Client: The target is a DUF1488 domain-containing protein from Hyphomicrobiales.

Target sequence: MKLEAIETNYTDVLDGVAFSMGCAGMRVVVIVTNEALVRMGLPMEDARRDPFLKEHLPLWQEIASAKFERGNYENRGSRVRILPRDLALVQFSRAS

Starting nanobody sequence: QVQLQESGGGLVQAGGSLRLSCAASGSTYRIPWFGWYRQAPGKEREQVAGILGLLTTNYADSVKGRFTISRDNDTVYLQMNSLKPEDTAVYYCAAMTPRSLVRRGKPDYWGQGTQVTVSS

Predicted starting complex, target first:
Amino acid sequence: MKLEAIETNYTDVLDGVAFSMGCAGMRVVVIVTNEALVRMGLPMEDARRDPFLKEHLPLWQEIASAKFERGNYENRGSRVRILPRDLALVQFSRAS
Amino acid sequence: QVQLQESGGGLVQAGGSLRLSCAASGSTYRIPWFGWYRQAPGKEREQVAGILGLLTTNYADSVKGRFTISRDNDTVYLQMNSLKPEDTAVYYCAAMTPRSLVRRGKPDYWGQGTQVTVSS
């Protein structure tokens, strides 16, 4: 089962920001932890925060999907948490 | 539009060190990924280092242990130690948007390059 992008907004939560994805018609909550946000370079300026979150949504979705496909989720699959170490799941071309 | 400007290249003797810098401007958001590439005469351009976010790095095997990529906001650095003549190349800074990263595309933005020459 794969996560699918759905229409969503960010919500502030205790330890980060949350948004939603779908799986077979069910909602899955994705939490990007504060530590992961800081590791990715979350700006300190309030005016730059929303553009940062908006532009990085596809990246968080890719990481959440990778974790979900590995069974690395919480709450019986209804929640995925993105930690600093999960940033390594984004593969880069190491050869041109 | 994002613009990248490299600096810090030059001539150095083998075994020496250089520090390259790349300043990014024109972005309305924090750029998620930077990389350093190099191209020697007659060779294809190759990635030597990349950084995702502020701290997640990767390196080509040929430079591991000698080169260190780092960043401070939207300025990225390449510390090059124990330089060898085979490190002689034009070094390019590159950046990727989040969308290009997810699609595993090529870098969206490139600098004009800075020459590094390592003499025997």

Consultant: Every structure and effect described here is computed, not measured, with outcomes resting on how a prediction model rates the interface.

Client: What happens on changing the binder's threonine 28 to proline and leucine 55 to isoleucine?

Consultant: Predicted affinity falls. In the baseline, Thr28 in CDR1 grazes target Pro51, and Leu55 in CDR2 rests against target Arg39. The variant cannot be placed reliably, so contacts cannot show which substitution is responsible.

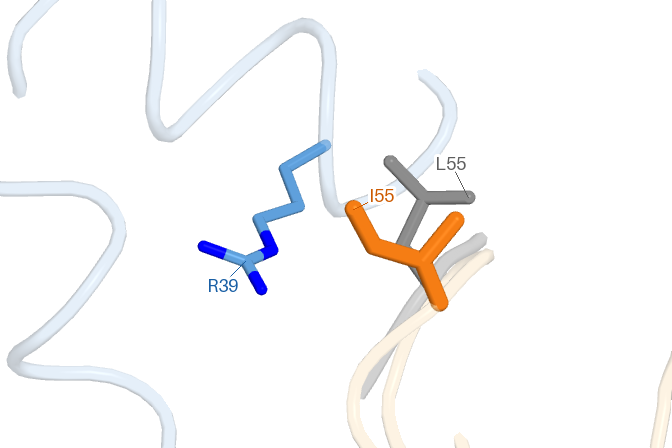
Binder leucine 55 to isoleucine beside target Arg39, with the old side chain gray, the new one orange and target residues blue. Throughout, dashed lines are the polar contacts of just the one model drawn; a bond that most other predictions lack is treated as absent in the text.

Client: What about leucine 55 to aspartate, leucine 101 to valine and arginine 104 to glycine?

Consultant: These are predicted to be tolerated, and the baseline stays. Asp55 adds a salt bridge to target Arg39. In CDR3, residue 101 trades target Phe92 for Val90, residue 104 gives up faint contacts with target Glu62 and Gln91, and binder Gly105 gains a backbone hydrogen bond to target Ser93. Gains and losses may cancel.

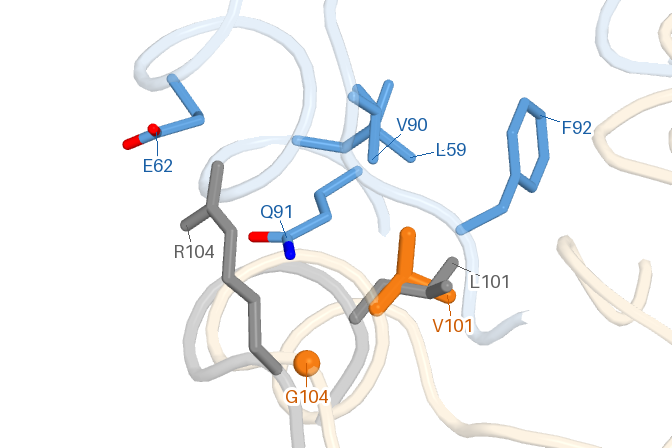
Leucine 101 to valine and arginine 104 to glycine, near target Glu62, Val90, Gln91 and Phe92.

Client: And glycine 53 to arginine with valine 102 to isoleucine?

Consultant: The pair is predicted to be severely damaging. Binder Gly53 lies just within reach of target Arg39 and Met40, while Val102 nestles against target Pro58, Leu59 and Glu62. Either site may lack room for more bulk, but no dependable model of the variant complex confirms that.

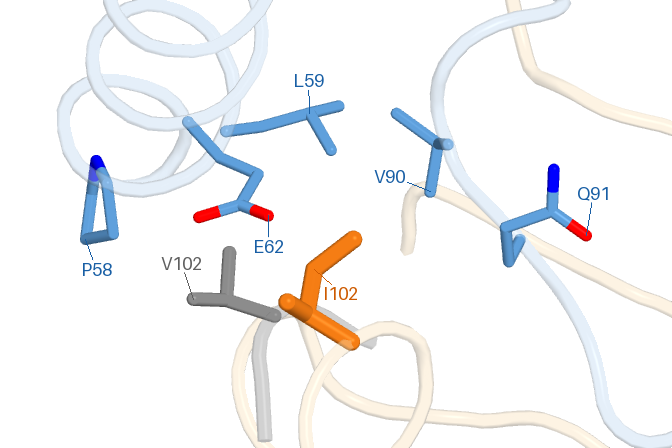
Valine 102 to isoleucine, overlaid on the baseline pose near target Pro58, Leu59 and Glu62.

Client: How do leucine 52 to isoleucine and leucine 55 to isoleucine fare?

Consultant: Predicted affinity falls sharply. Binder Leu52 sits in a hydrophobic patch of target Met40, Leu87, Val90 and Phe92, with Leu55 against target Arg39. Isoleucine branches closer to the backbone and might fit CDR2 poorly, though the variant's placement is too uncertain to tell.

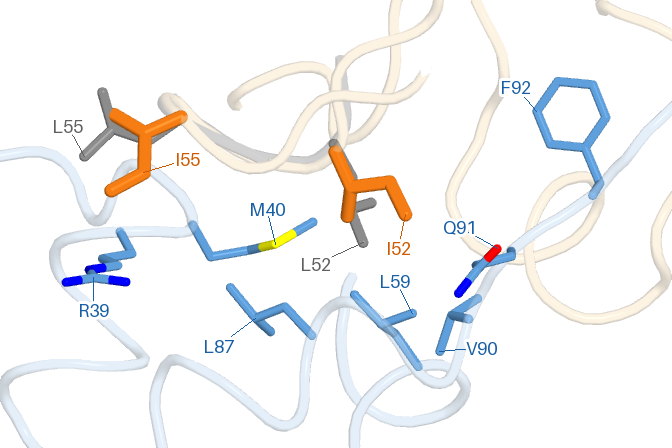
Leucines 52 and 55 to isoleucine, with target Arg39, Met40, Leu87 and Phe92.

Client: What does leucine 55 to glycine do alone?

Consultant: It is predicted to be damaging. Glycine has no side chain to lay against target Arg39 and may also loosen the loop. Both are inferences, since no convincing binding arrangement emerges.

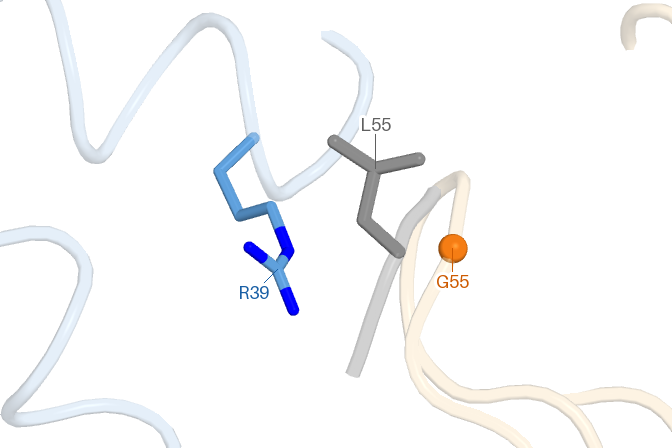
Leucine 55 to glycine beside target Arg39.

Client: How about tryptophan 33 to tyrosine?

Consultant: Predicted affinity is about unchanged, so the baseline keeps tryptophan. Trp33 in CDR1 leans on target Phe92, whereas tyrosine only brushes target Ser93. The large ring's contact therefore seems dispensable.

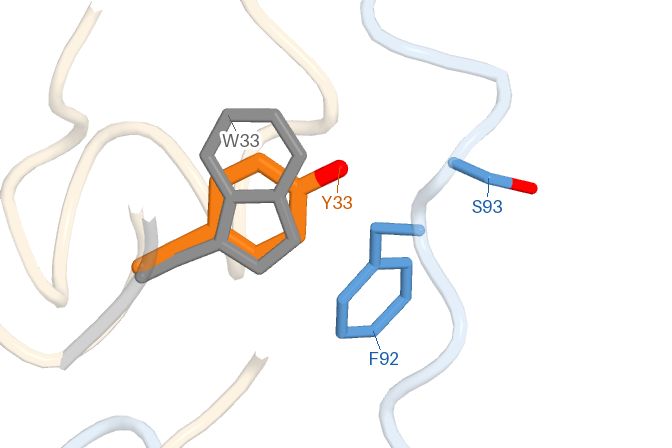
Tryptophan 33 to tyrosine near target Phe92 and Ser93.

Client: And leucine 52 to tyrosine?

Consultant: This is predicted to be advantageous and becomes the baseline. Tyrosine keeps contact with target Met40, Leu87 and Val90, loses Phe92, and hydrogen-bonds to the backbone of Leu87 and Val90. A ring tipped with a hydroxyl plausibly suits a greasy patch edged by accessible backbone.

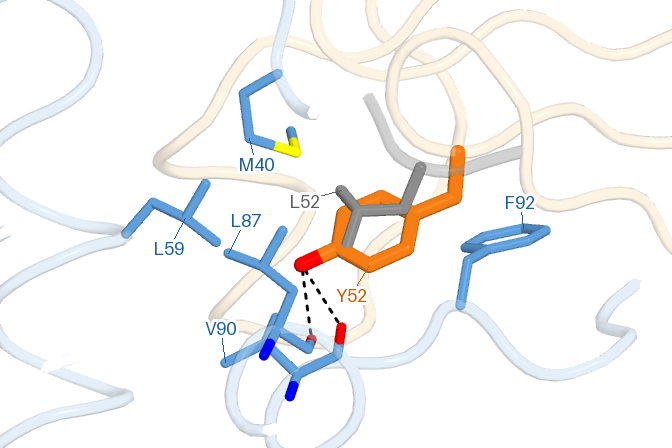
Leucine 52 to tyrosine among target Met40, Leu87, Val90 and Phe92.

Client: What comes of leucine 55 to aspartate with threonine 56 to isoleucine?

Consultant: Predicted affinity rises, and both are carried forward. Asp55 still lies against target Arg39 and adds a salt bridge, while residue 56 exchanges a hydrogen bond to that arginine for packing. Binder Tyr52 also reaches target Leu59, and Leu101 leaves target Phe92. The pair may complement both the arginine's charged tip and its nonpolar stem, but neither substitution can be credited alone.

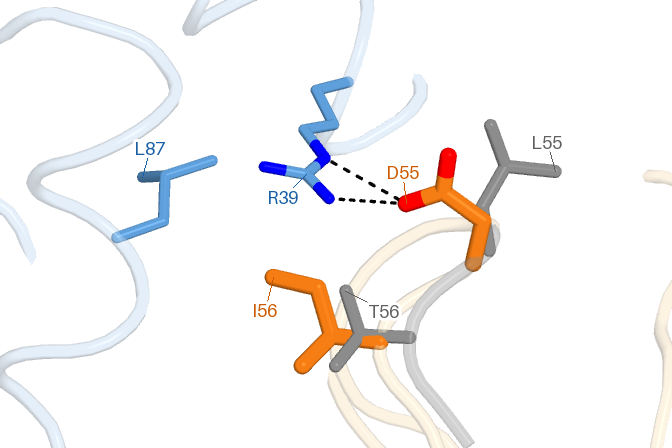
Leucine 55 to aspartate and threonine 56 to isoleucine, with target Arg39 and Leu87.

Client: What about arginine 30 to serine?

Consultant: The prediction is advantageous, and serine joins the baseline. Arg30 in CDR1 touches target Gly41 and Phe52 and makes hydrogen bonds with Gly41 and His56, but its positive charge sits near target Arg48. Serine instead meets target Glu55, and binder Tyr29 settles against target Pro51 and Phe52. Relieved repulsion and the neighbour's added packing probably outweigh the lost bonds.

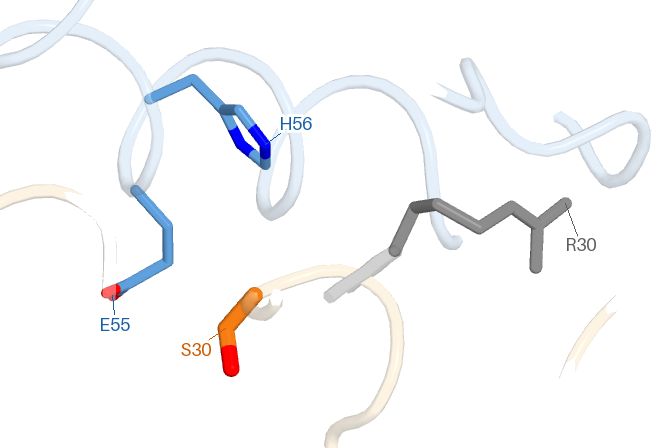
Arginine 30 to serine near target Glu55 and His56, with the old binder overlaid on the new pose.

Client: And tyrosine 52 to histidine?

Consultant: Here predicted affinity falls. Histidine retains contact with target Met40 and Leu59 and the hydrogen bond to the Leu87 backbone, but no longer packs against Leu87. That suggests hydrophobic coverage matters here, and a smaller, more polar ring supplies too little.

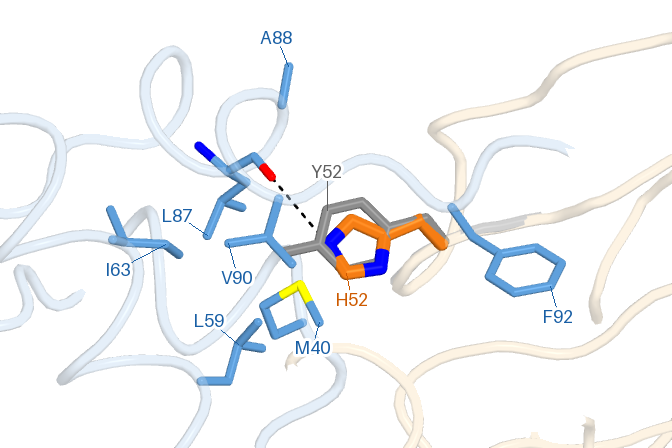
Tyrosine 52 to histidine among target Met40, Leu59 and Leu87.

Client: How does a variant fare with proline 32 to alanine, tryptophan 33 to threonine and tyrosine 52 to leucine?

Consultant: Its predicted affinity rises, making it the baseline. Ala32, like proline, only skims target Met40 and His56, and Thr33 maintains contact with target Phe92. Leu52 gives up the backbone hydrogen bond and target Leu59 but picks up Val90 and Phe92. Binder Asn58 also gains target Phe92, and Val102 gains target Pro58. Better packing around Phe92 may be the reason, though the individual contributions are unresolved.

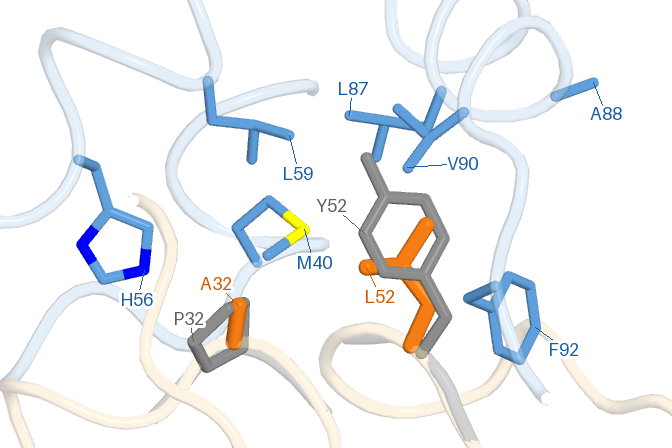
Tyrosine 52 to leucine and proline 32 to alanine, with target Met40, His56, Leu87 and Phe92.

Client: What does proline 98 to asparagine do?

Consultant: It is predicted to be highly damaging. Pro98 in CDR3 rests on target Glu55 and His56. Asparagine keeps both, hydrogen-bonds to them and reaches target Leu59. However, binder Thr28 and Tyr29 lose target Arg48, and Arg99 loses target Pro58. Proline's rigidity may hold the loops in a shape worth more than the added bonds.

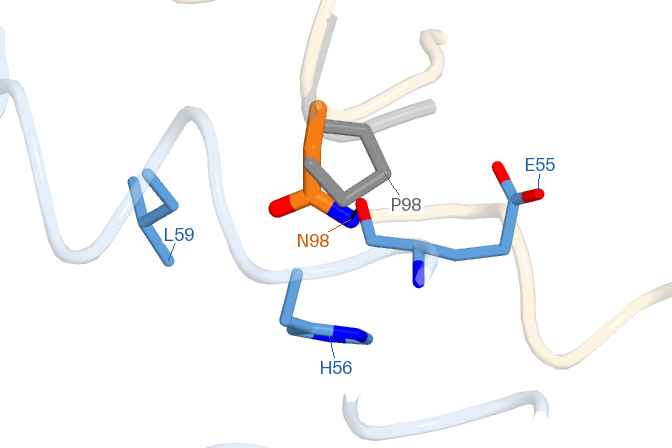
Proline 98 to asparagine beside target Glu55, His56 and Leu59.

Client: And alanine 32 to proline with aspartate 55 to glycine?

Consultant: Predicted affinity falls steeply. Gly55 forfeits both the packing and the salt bridge with target Arg39, residue 32 keeps only its faint touch on target His56, and the binder docks differently. Losing the grip on Arg39 is a likely cause, consistent with the earlier glycine variant, but proline may contribute.

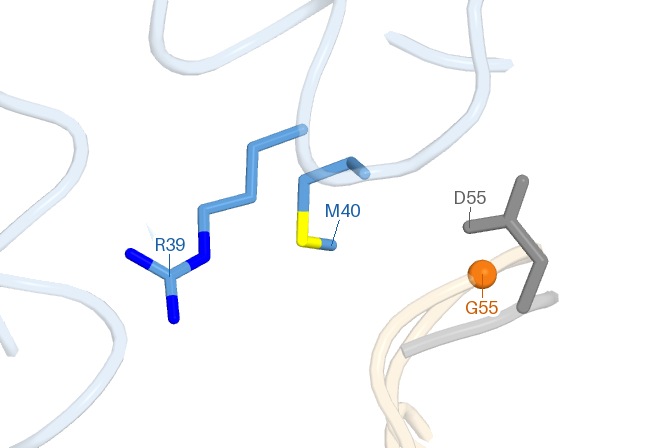
Aspartate 55 to glycine near target Arg39 and Met40, with the old binder overlaid on the new pose.

Client: What does leucine 52 to tyrosine do in this baseline?

Consultant: It is predicted to be tolerated, without clear gain, so leucine stays. Tyrosine adds target Leu59 and a hydrogen bond to the Leu87 backbone but drops Val90, while binder Ile56 loses target Phe92. Its earlier advantage apparently depends on the surrounding residues.

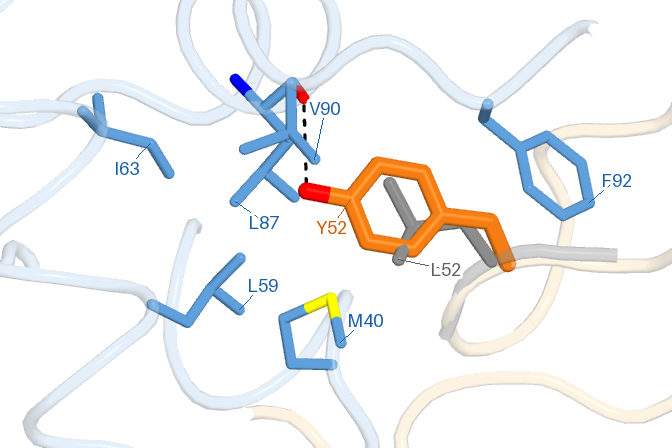
Leucine 52 to tyrosine among target Met40, Leu59, Leu87 and Phe92.

Client: How about threonine 57 to isoleucine and arginine 99 to isoleucine?

Consultant: Predicted affinity holds roughly steady, and neither is kept. Either side chain at binder position 57 scarcely reaches target Phe92, and either at 99 lies against target Pro58. Those preserved contacts may explain the indifference, although binder Leu52 loses target Leu87.

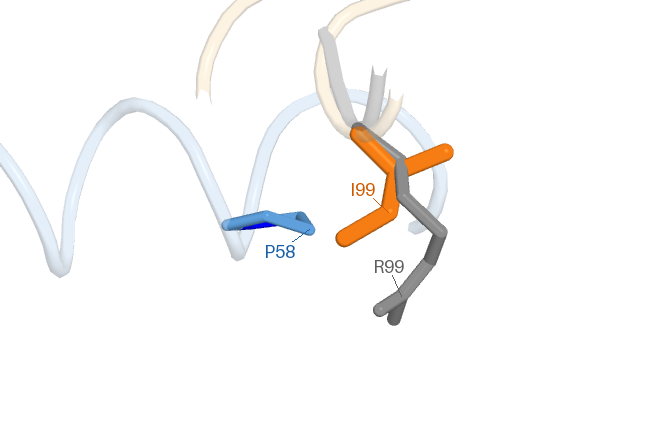
Arginine 99 to isoleucine beside target Pro58.

Client: And glycine 53 to serine with leucine 101 to alanine?

Consultant: Together they are predicted to be strongly damaging. Ser53 presses on target Met40, which glycine only grazes. Ala101 loses leucine's packing against target Val90 and Phe92, forming a backbone hydrogen bond with Gln91 instead. The binder shifts, gaining contacts with target Arg39, Pro58 and Phe92 while CDR1 loses its hold on target Arg48 and Pro51. Crowding at 53, lost bulk at 101, or both could be responsible.

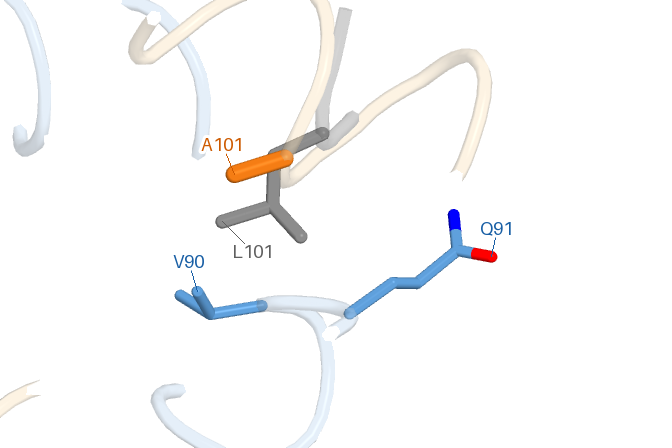
Leucine 101 to alanine near target Val90 and Gln91, with the old binder overlaid on the new pose.

Client: Which design comes out best overall?

Consultant: The one carrying arginine 30 to serine, proline 32 to alanine, tryptophan 33 to threonine, leucine 55 to aspartate and threonine 56 to isoleucine. Its predicted affinity is far above the starting design's, and its interface is modelled with confidence.

Final sequence: QVQLQESGGGLVQAGGSLRLSCAASGSTYSIATFGWYRQAPGKEREQVAGILGLDITNYADSVKGRFTISRDNDTVYLQMNSLKPEDTAVYYCAAMTPRSLVRRGKPDYWGQGTQVTVSS

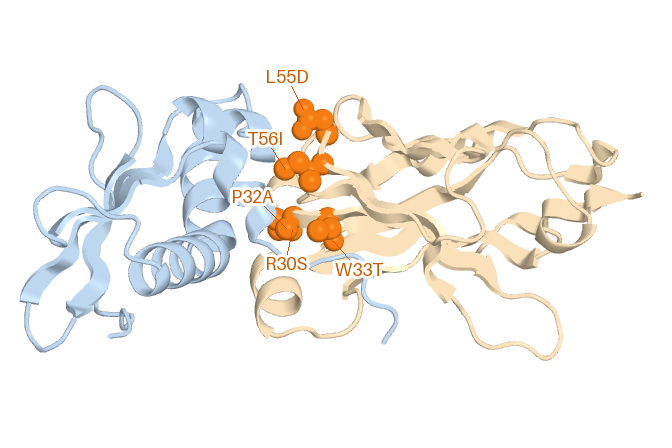
The whole final complex, with the target pale blue, the binder pale orange and side chains that differ from the start as orange spheres.

Client: So what does this target want from a binder?

Consultant: The predictions favor hydrophobic cover for target Met40, Leu87, Val90 and Phe92, centred on leucine or tyrosine at binder position 52 and supported by Leu101. At target Arg39, they favor an acidic side chain with a nonpolar neighbour, as in binder Asp55 and Ile56. In CDR1, small, neutral Ser30 is preferred to arginine, with aromatic Tyr29 lying across target Arg48, Pro51, Phe52 and Glu55. In CDR3, rigid Pro98 meets target Glu55 and His56, and compact Val102 meets target Pro58, Leu59 and Glu62. Binder positions 33, 57 and 99 appear more permissive.

In the binder, the predictions argue against histidine at 52, glycine at 55 and asparagine at 98, even with its extra hydrogen bonds. Enlarging Gly53, shrinking Leu101 to alanine and placing isoleucine at 52, 55 or 102 also look risky, though that evidence comes only from combined substitutions.